# Reshaping a minibinder against TsaE

The target was TsaE, a bacterial protein involved in making the tRNA modification threonylcarbamoyladenosine. Its site consisted of a strand near the N-terminus, the helix that follows, and neighbouring loops.

Target sequence: MQPDGVTPDLVFDRVSTAALEGVTKTMLNQIGAYRVCVLQGEMGSGKTTLVKAFGKALGVVDTMASPTFSLVNEYATKSGDRIYHFDLYRLKSANEVFDIGAEEYLYSGKYCFVEWPEKILTLLPEEYAEIRITVEDEHHRTIEFLLHGRKEEKRV

Starting minibinder, 65 residues: SDDDPQVAALRAIVRAFLENGFKLTPVIIEPVEDGDTDYTIALLEATDKDGRVVVRIRMTARKRR

Predicted complex (target, then binder):
Amino acid sequence: MQPDGVTPDLVFDRVSTAALEGVTKTMLNQIGAYRVCVLQGEMGSGKTTLVKAFGKALGVVDTMASPTFSLVNEYATKSGDRIYHFDLYRLKSANEVFDIGAEEYLYSGKYCFVEWPEKILTLLPEEYAEIRITVEDEHHRTIEFLLHGRKEEKRV
Amino acid sequence: SDDDPQVAALRAIVRAFLENGFKLTPVIIEPVEDGDTDYTIALLEATDKDGRVVVRIRMTARKRR
């Protein structure tokens, strides 16, 4: 367990593969106008699998795979839009992120799914979604979802 | 829409799982204020056609300060 002292907006427990489509659609509905999603979890927790599920829900037509040398892959959707998938596991420094022009993607208004976001947290837009995946057992995950950067709301 | 945003979010959850052939059962315990800044709005369970739980969903809200 790794609480940050912040309660997630949604918690999905005992997530099996069969539930993944419903879980991703639920999160996309809650994301609203936000476009940048960071994914946190240990190696093998299912981050890339979840990004592929998001891609499917958003109508990506190509085979998705985690980026290797480029740090980011770009995918077209059926509607003619684009989404971006970052995998920053091997990122050595923030300078590499600037070299690939990461701010152009992160501020493009297109969906960006970012695995291993730790070294670029300061580059993220004010409004972003955070997703944390925890392994429960061989077949189940906990997925926590939190929206960041909401402006202070009116008093009730 | 005129709907409470929390109600609208709950309806979206229900739709997302019903469209995939799952049944949703509220696992409602008495509504409980957590006492601090947060409280549970909804706790749902999605089951497949064989009655197996495929996910449990907790939706929470923070108290205003």

The binder's third strand paired with the target's strand through backbone hydrogen bonds to Asp9, Val11 and Asp13, while its first helix lay against the target's helix from Glu21 to Asn29. All structures were computed, as was every verdict on whether a mutation strengthened, weakened or maintained binding; nothing was measured. Each round mutated the running best binder.

## Round 1: V14A, A16I and V53I

In the binder's helix, Val14 had no steady target contact and Ala16 grazed the target's Gly22, Lys25 and Thr26. Loop residue Val53 brushed the target's Arg14. The variant was superior by the score and became the running best. Ile16 packed against all three helix residues, though binder Ala12 lost the target's Asn29. With the other new residues making no steady contact, better filling between the helices was the likeliest explanation.

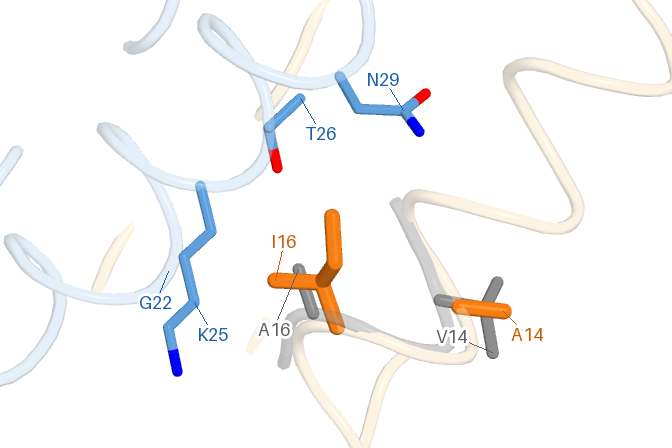
A16I and V14A near target Gly22, Lys25, Thr26 and Asn29, with old side chains gray, new ones orange and target residues blue. Throughout, dashed lines are the polar contacts of just the one model drawn; the text follows the consensus of the predictions, so the two can differ.

## Round 2: D38L and R58A

Asp38, in the binder's second strand, hydrogen-bonded to and packed on the target's Thr7; Arg58, in the third, paired with target Val11 through the backbone. The predicted effect was strongly negative, and no reliable pose emerged. Alanine can make the same backbone bonds, so the cause may have been the lost Thr7 bond or alanine's weaker preference for strands.

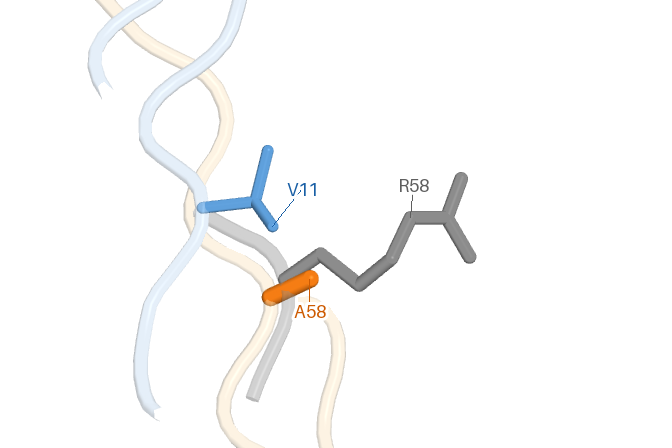
R58A beside target Val11.

## Round 3: F17W, D38N and R58E

Helix residue Phe17 rested on the target's Gly22 and Val23, while Asp38 held target Thr7 and Arg58 paired with target Val11. The variant was far inferior by the score and could not be placed confidently. Tryptophan may have crowded the helices, but either charge change could also have contributed.

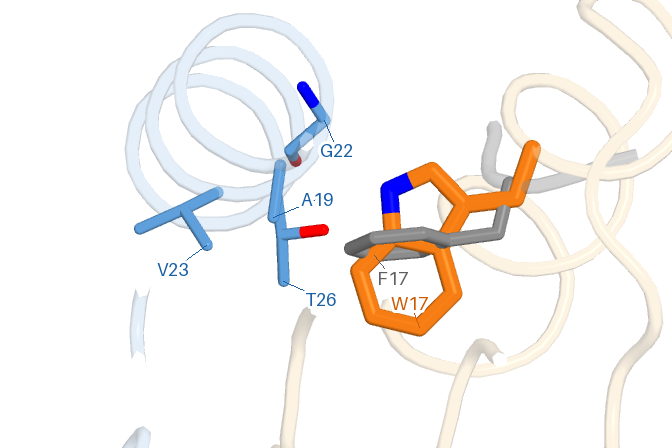
F17W, overlaid on the earlier pose, with target Gly22 and Val23.

## Round 4: I57T

Ile57, midway along the binder's pairing strand, packed on the target's Phe12. This one mutation had a large negative predicted effect and left the pose uncertain. Threonine retains the branched shape that suits a strand, so the loss probably came from putting a smaller, polar group against an aromatic ring.

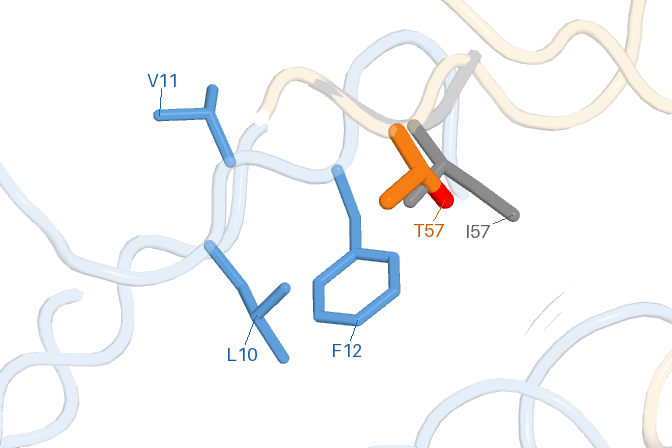
I57T with target Leu10, Val11 and Phe12.

## Round 5: I53V and R62N

Ile53 had no steady contact. Arg62, late in the third strand, formed a salt bridge with the target's Asp9, packed on its Thr7 and Leu146, and hydrogen-bonded to its Leu147 backbone. The score was essentially unchanged, and the running best stayed. Neither new residue engaged the target. Arginine's contacts may have been offset by repulsion from the target's nearby Arg150.

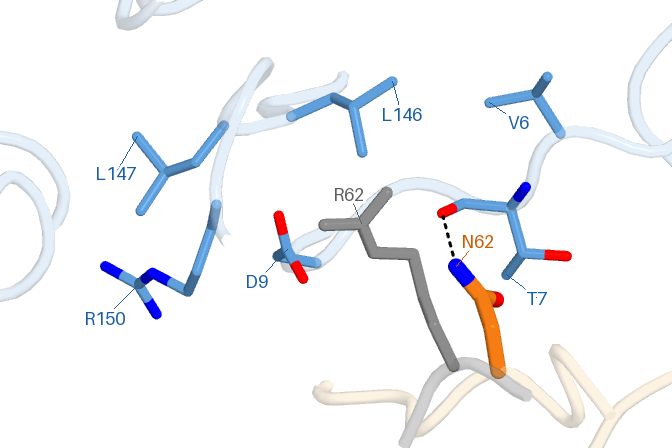
R62N with target Thr7, Asp9, Leu146, Leu147 and Arg150.

## Round 6: N20R and F22M

Helix residue Asn20 packed on the target's Glu21, and loop residue Phe22 on its Ala18. The pair proved inferior by the score. Arg20 gained a salt bridge to Glu21 but sat against the target's like-charged Lys25, which perhaps cancelled the benefit. Met22 only skimmed Ala18, and binder Asp38 lost target Thr7.

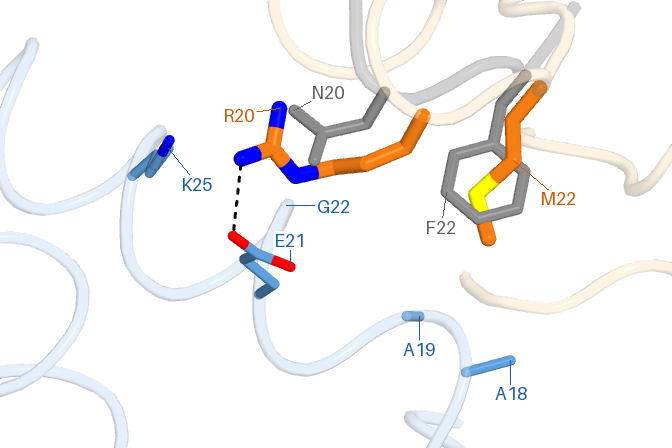
N20R and F22M with target Ala18, Glu21 and Lys25.

## Round 7: F17L, I57T and R62Y

Phe17 lay on the target's Gly22 and Val23, Ile57 on its Phe12, and Arg62 bridged to its Asp9. The predicted effect was sharply negative, with no dependable pose. I57T had done as much alone, so little could be learned about its companions.

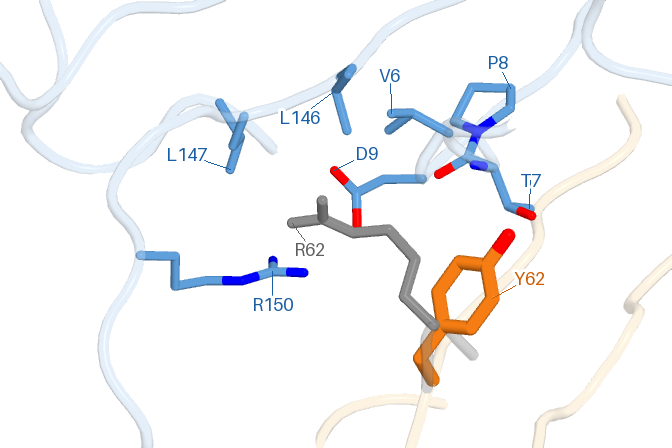
R62Y, overlaid on the earlier pose, with target Thr7, Asp9 and Arg150.

## Round 8: I16S and D38I

Ile16 covered the target's Gly22, Lys25 and Thr26, and Asp38 bonded to its Thr7. By the score, this design was inferior. Ser16 reached only Lys25, Ile38 made no steady contact, and binder Val54 lost its backbone bonds to target Ser16. Reduced helix packing plausibly contributed, alongside the lost hydrogen bonds.

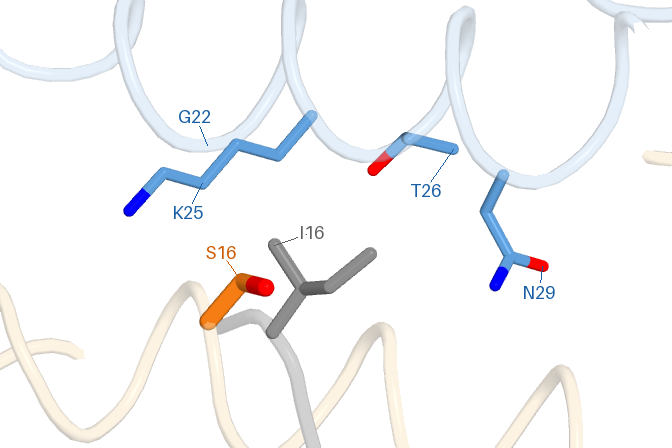
I16S with target Gly22, Lys25 and Thr26.

## Round 9: I16M and F17I

These helix neighbours together covered the target's Gly22, Val23, Lys25 and Thr26. Replacing them had a strongly negative predicted effect, and no convincing complex formed. Both replacements were hydrophobic, suggesting that shape also mattered here.

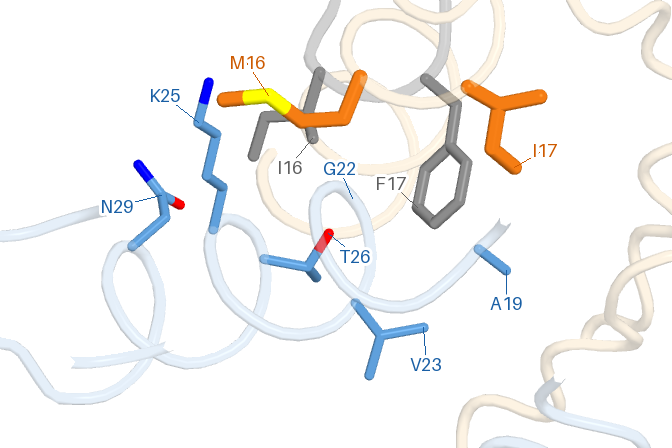
I16M and F17I with target Gly22, Val23, Lys25 and Thr26.

## Round 10: P31K, V54I and K63R

Pro31 in the first strand and Lys63 in the third had no steady target contacts. Val54 packed on the target's Ala19 and hydrogen-bonded through its backbone to target Ser16. The predicted effect was positive, and all three were carried forward. Ile54 kept Ala19 but lost those bonds, Lys31 made no steady contact, and Arg63 brushed target Arg155. Binder Ile16 gained target Asn29, while Asp38 lost target Thr7. These contacts did not explain the gain; removing proline may have steadied the binder's sheet.

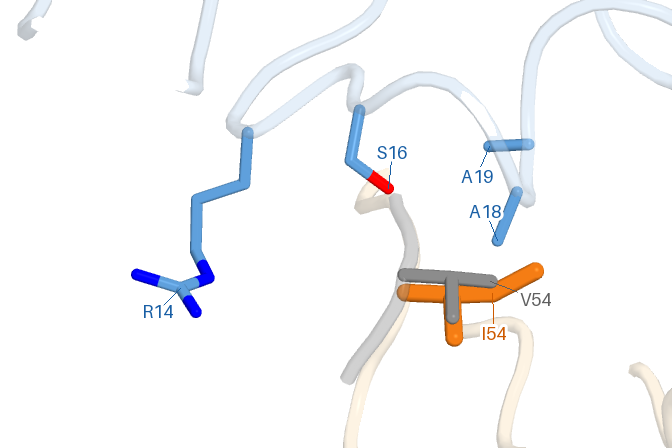
V54I with target Ser16, Ala18 and Ala19.

## Round 11: T60I

Thr60 packed on the target's Thr7 and paired with its Asp9 backbone. The mutant was superior by the score and took over as the running best. Ile60 kept the pairing and packed on target Pro8; binder Tyr39 picked up Thr7, and Ile54 regained the bonds to target Ser16, although two helix contacts faded. Isoleucine probably preserved the strand while offering proline's ring a better apolar partner.

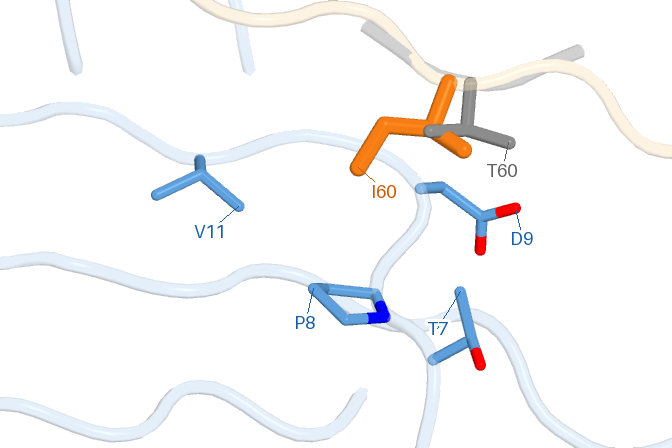
T60I with target Thr7, Pro8 and Asp9.

## Round 12: N20L and P26L

Asn20 now only grazed the target's Glu21, Gly22 and Lys25, and first-strand Pro26 made no steady contact. The predicted effect was positive, so both mutations were kept. Leu20 packed on Glu21 and binder Ile16 regained target Asn29, though Phe17 and Phe22 lost some packing. Leucine suits a helix and can lie along glutamate's aliphatic stem, but Leu26, away from the target, might instead have helped the fold.

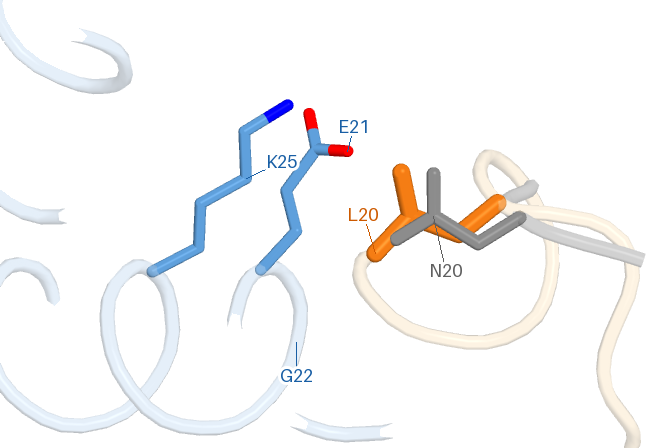
N20L with target Glu21, Gly22 and Lys25.

## Round 13: I16F, I57K and R62E

Ile16 packed on the target's Lys25 and Asn29, Ile57 on its Phe12, and Arg62 bridged to its Asp9. The result was far inferior by the score, without a trustworthy pose. A charge against Phe12 was the leading suspect, though Glu62 could also have repelled Asp9 and Phe16 added bulk.

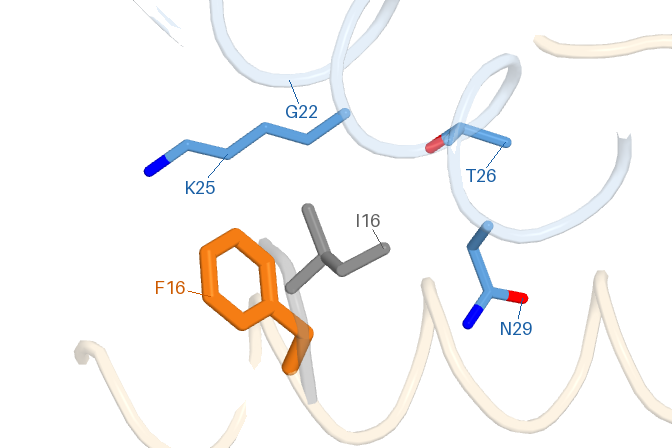
I16F, overlaid on the earlier pose, with target Lys25 and Asn29.

## Round 14: D3N and I16A

Loop residue Asp3 had no steady contact, whereas Ile16 leaned on the target's Lys25 and Asn29. The predicted effect was negative. Ala16 merely skimmed the target's helix and Asn3 stayed clear, supporting the inference that isoleucine's packing had helped in round 1.

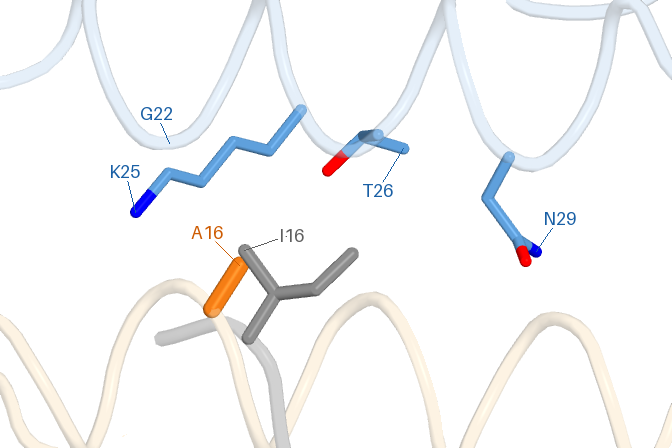
I16A with target Gly22, Lys25, Thr26 and Asn29.

## Round 15: F22V, I57F and I60Q

Phe22 brushed the target's Ala18, Ile57 packed on its Phe12, and Ile60 on its Thr7 and Pro8. The combination was markedly inferior by the score. Val22 lost contact, Gln60 kept its backbone pairing but lost Pro8, and Phe57 spread to target Leu10 and Thr26. The ring may have unsettled the fit despite touching more residues.

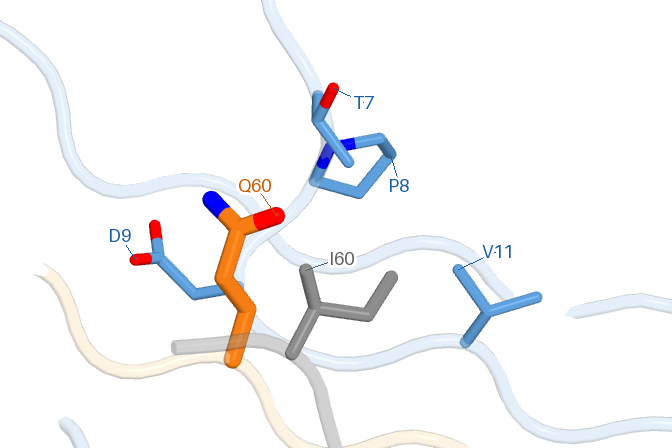
I60Q with target Thr7, Pro8 and Asp9.

## Round 16: I57Y

Ile57, against the target's Phe12, was changed alone. The predicted effect was large and negative. Like phenylalanine, Tyr57 also reached target Leu10 and Thr26, while binder Tyr39 lost target Thr7 and Ile54 lost target Ala18. The recurring shift suggested that an aromatic ring was too bulky for this space.

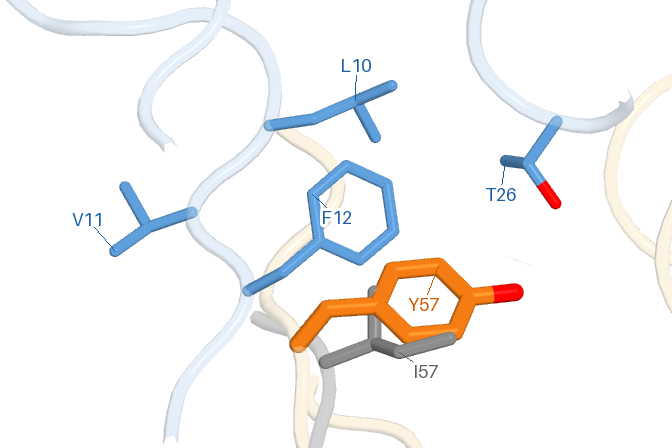
I57Y with target Leu10, Phe12 and Thr26.

## Round 17: I54F, V55H and I57L

Along the pairing strand, Ile54 touched the target's Ala18 and Ala19, Val55 its Phe12 and Ala19, and Ile57 its Phe12. The variant was far inferior by the score, its placement unresolved. Removing three β-branched side chains may have weakened the strand, and histidine brought polarity into an apolar patch.

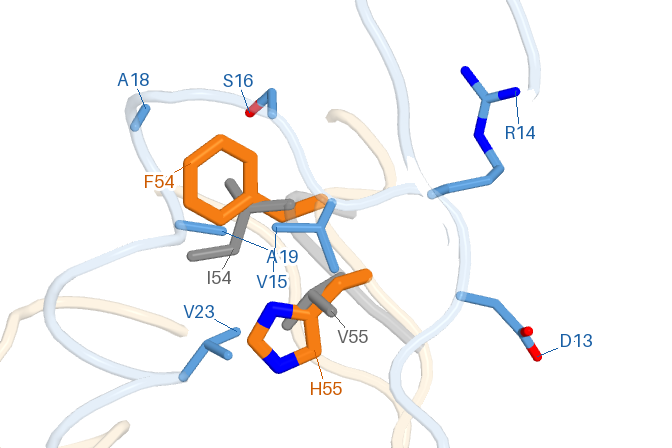
V55H and I54F with target Val15, Ala18 and Ala19.

## Round 18: F17L, F22H and I54F

Phe17 rested on the target's Gly22, Phe22 grazed its Ala18, and Ile54 packed on its Ala18 and Ala19. The predicted effect was heavily negative. Leu17 scarcely reached Gly22 and His22 made no steady contact. Phe54 kept both alanines, but binder Val55 lost Ala19. Looser packing on the target's helix was a plausible shared cause.

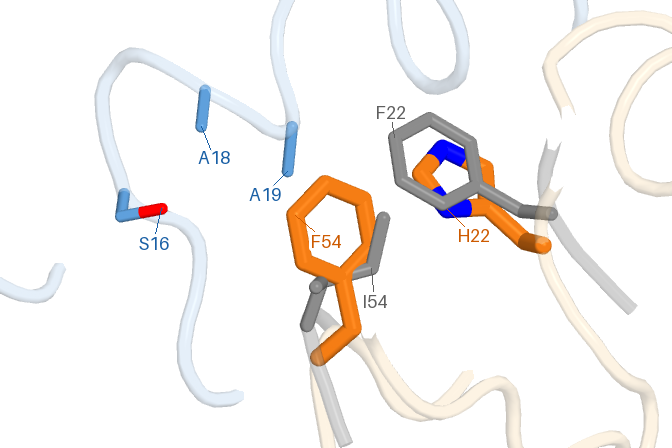
I54F and F22H with target Ser16, Ala18 and Ala19.

## Round 19: I13L, F17I and Y39L

In the helix, Ile13 packed on the target's Thr26 and Phe17 on its Gly22; second-strand Tyr39 covered its Met1 and Thr7. This variant was far inferior by the score and had no secure pose. A flat ring may be needed over glycine's exposed backbone, though Phe17 was never changed alone.

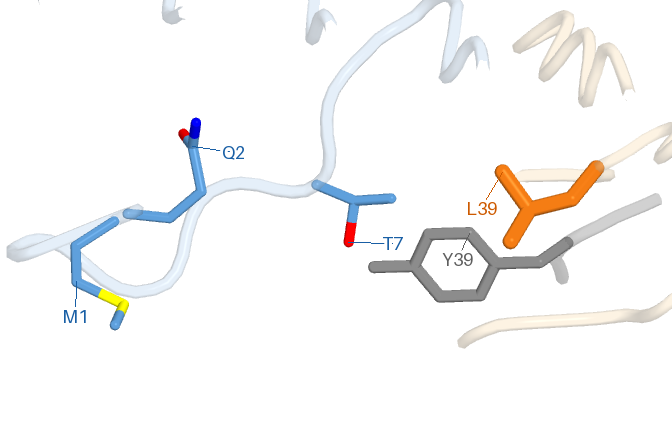
Y39L with target Met1, Gln2 and Thr7.

## What the predictions favor against TsaE

The overall best design came from round 12 and carried V14A, A16I, N20L, P26L, P31K, V53I, V54I, T60I and K63R. It was far superior to the start by the score, with a confidently predicted interface.

Final sequence: SDDDPQVAALRAIARIFLELGFKLTLVIIEKVEDGDTDYTIALLEATDKDGRIIVRIRMIARRRR

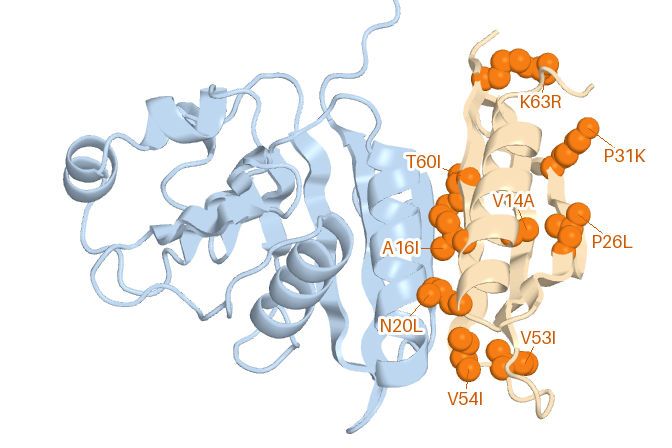
The final complex, with the target pale blue, the binder pale orange and side chains that differ from the start as orange spheres.

The predictions favored a binder strand paired with the target's Asp9, Val11 and Asp13 and bearing β-branched apolar side chains. The firmest evidence was for Ile57 against target Phe12 and Ile60 against target Pro8. Ile54 and Val55 covered the patch around target Ala19, with less direct support.

On the binder's helix, the favored set was Ile13 on target Thr26, Ile16 on Lys25 and Asn29, Phe17 over Gly22, and Leu20 along Glu21, although none was tested singly. Salt bridges seemed secondary, since binder Arg62 could be exchanged for asparagine at little predicted cost.

The predictions argued against polar or aromatic residues at binder position 57 and, more tentatively, against shrinking position 16, replacing Phe17 or Arg58, or putting a positive charge beside the target's Lys25.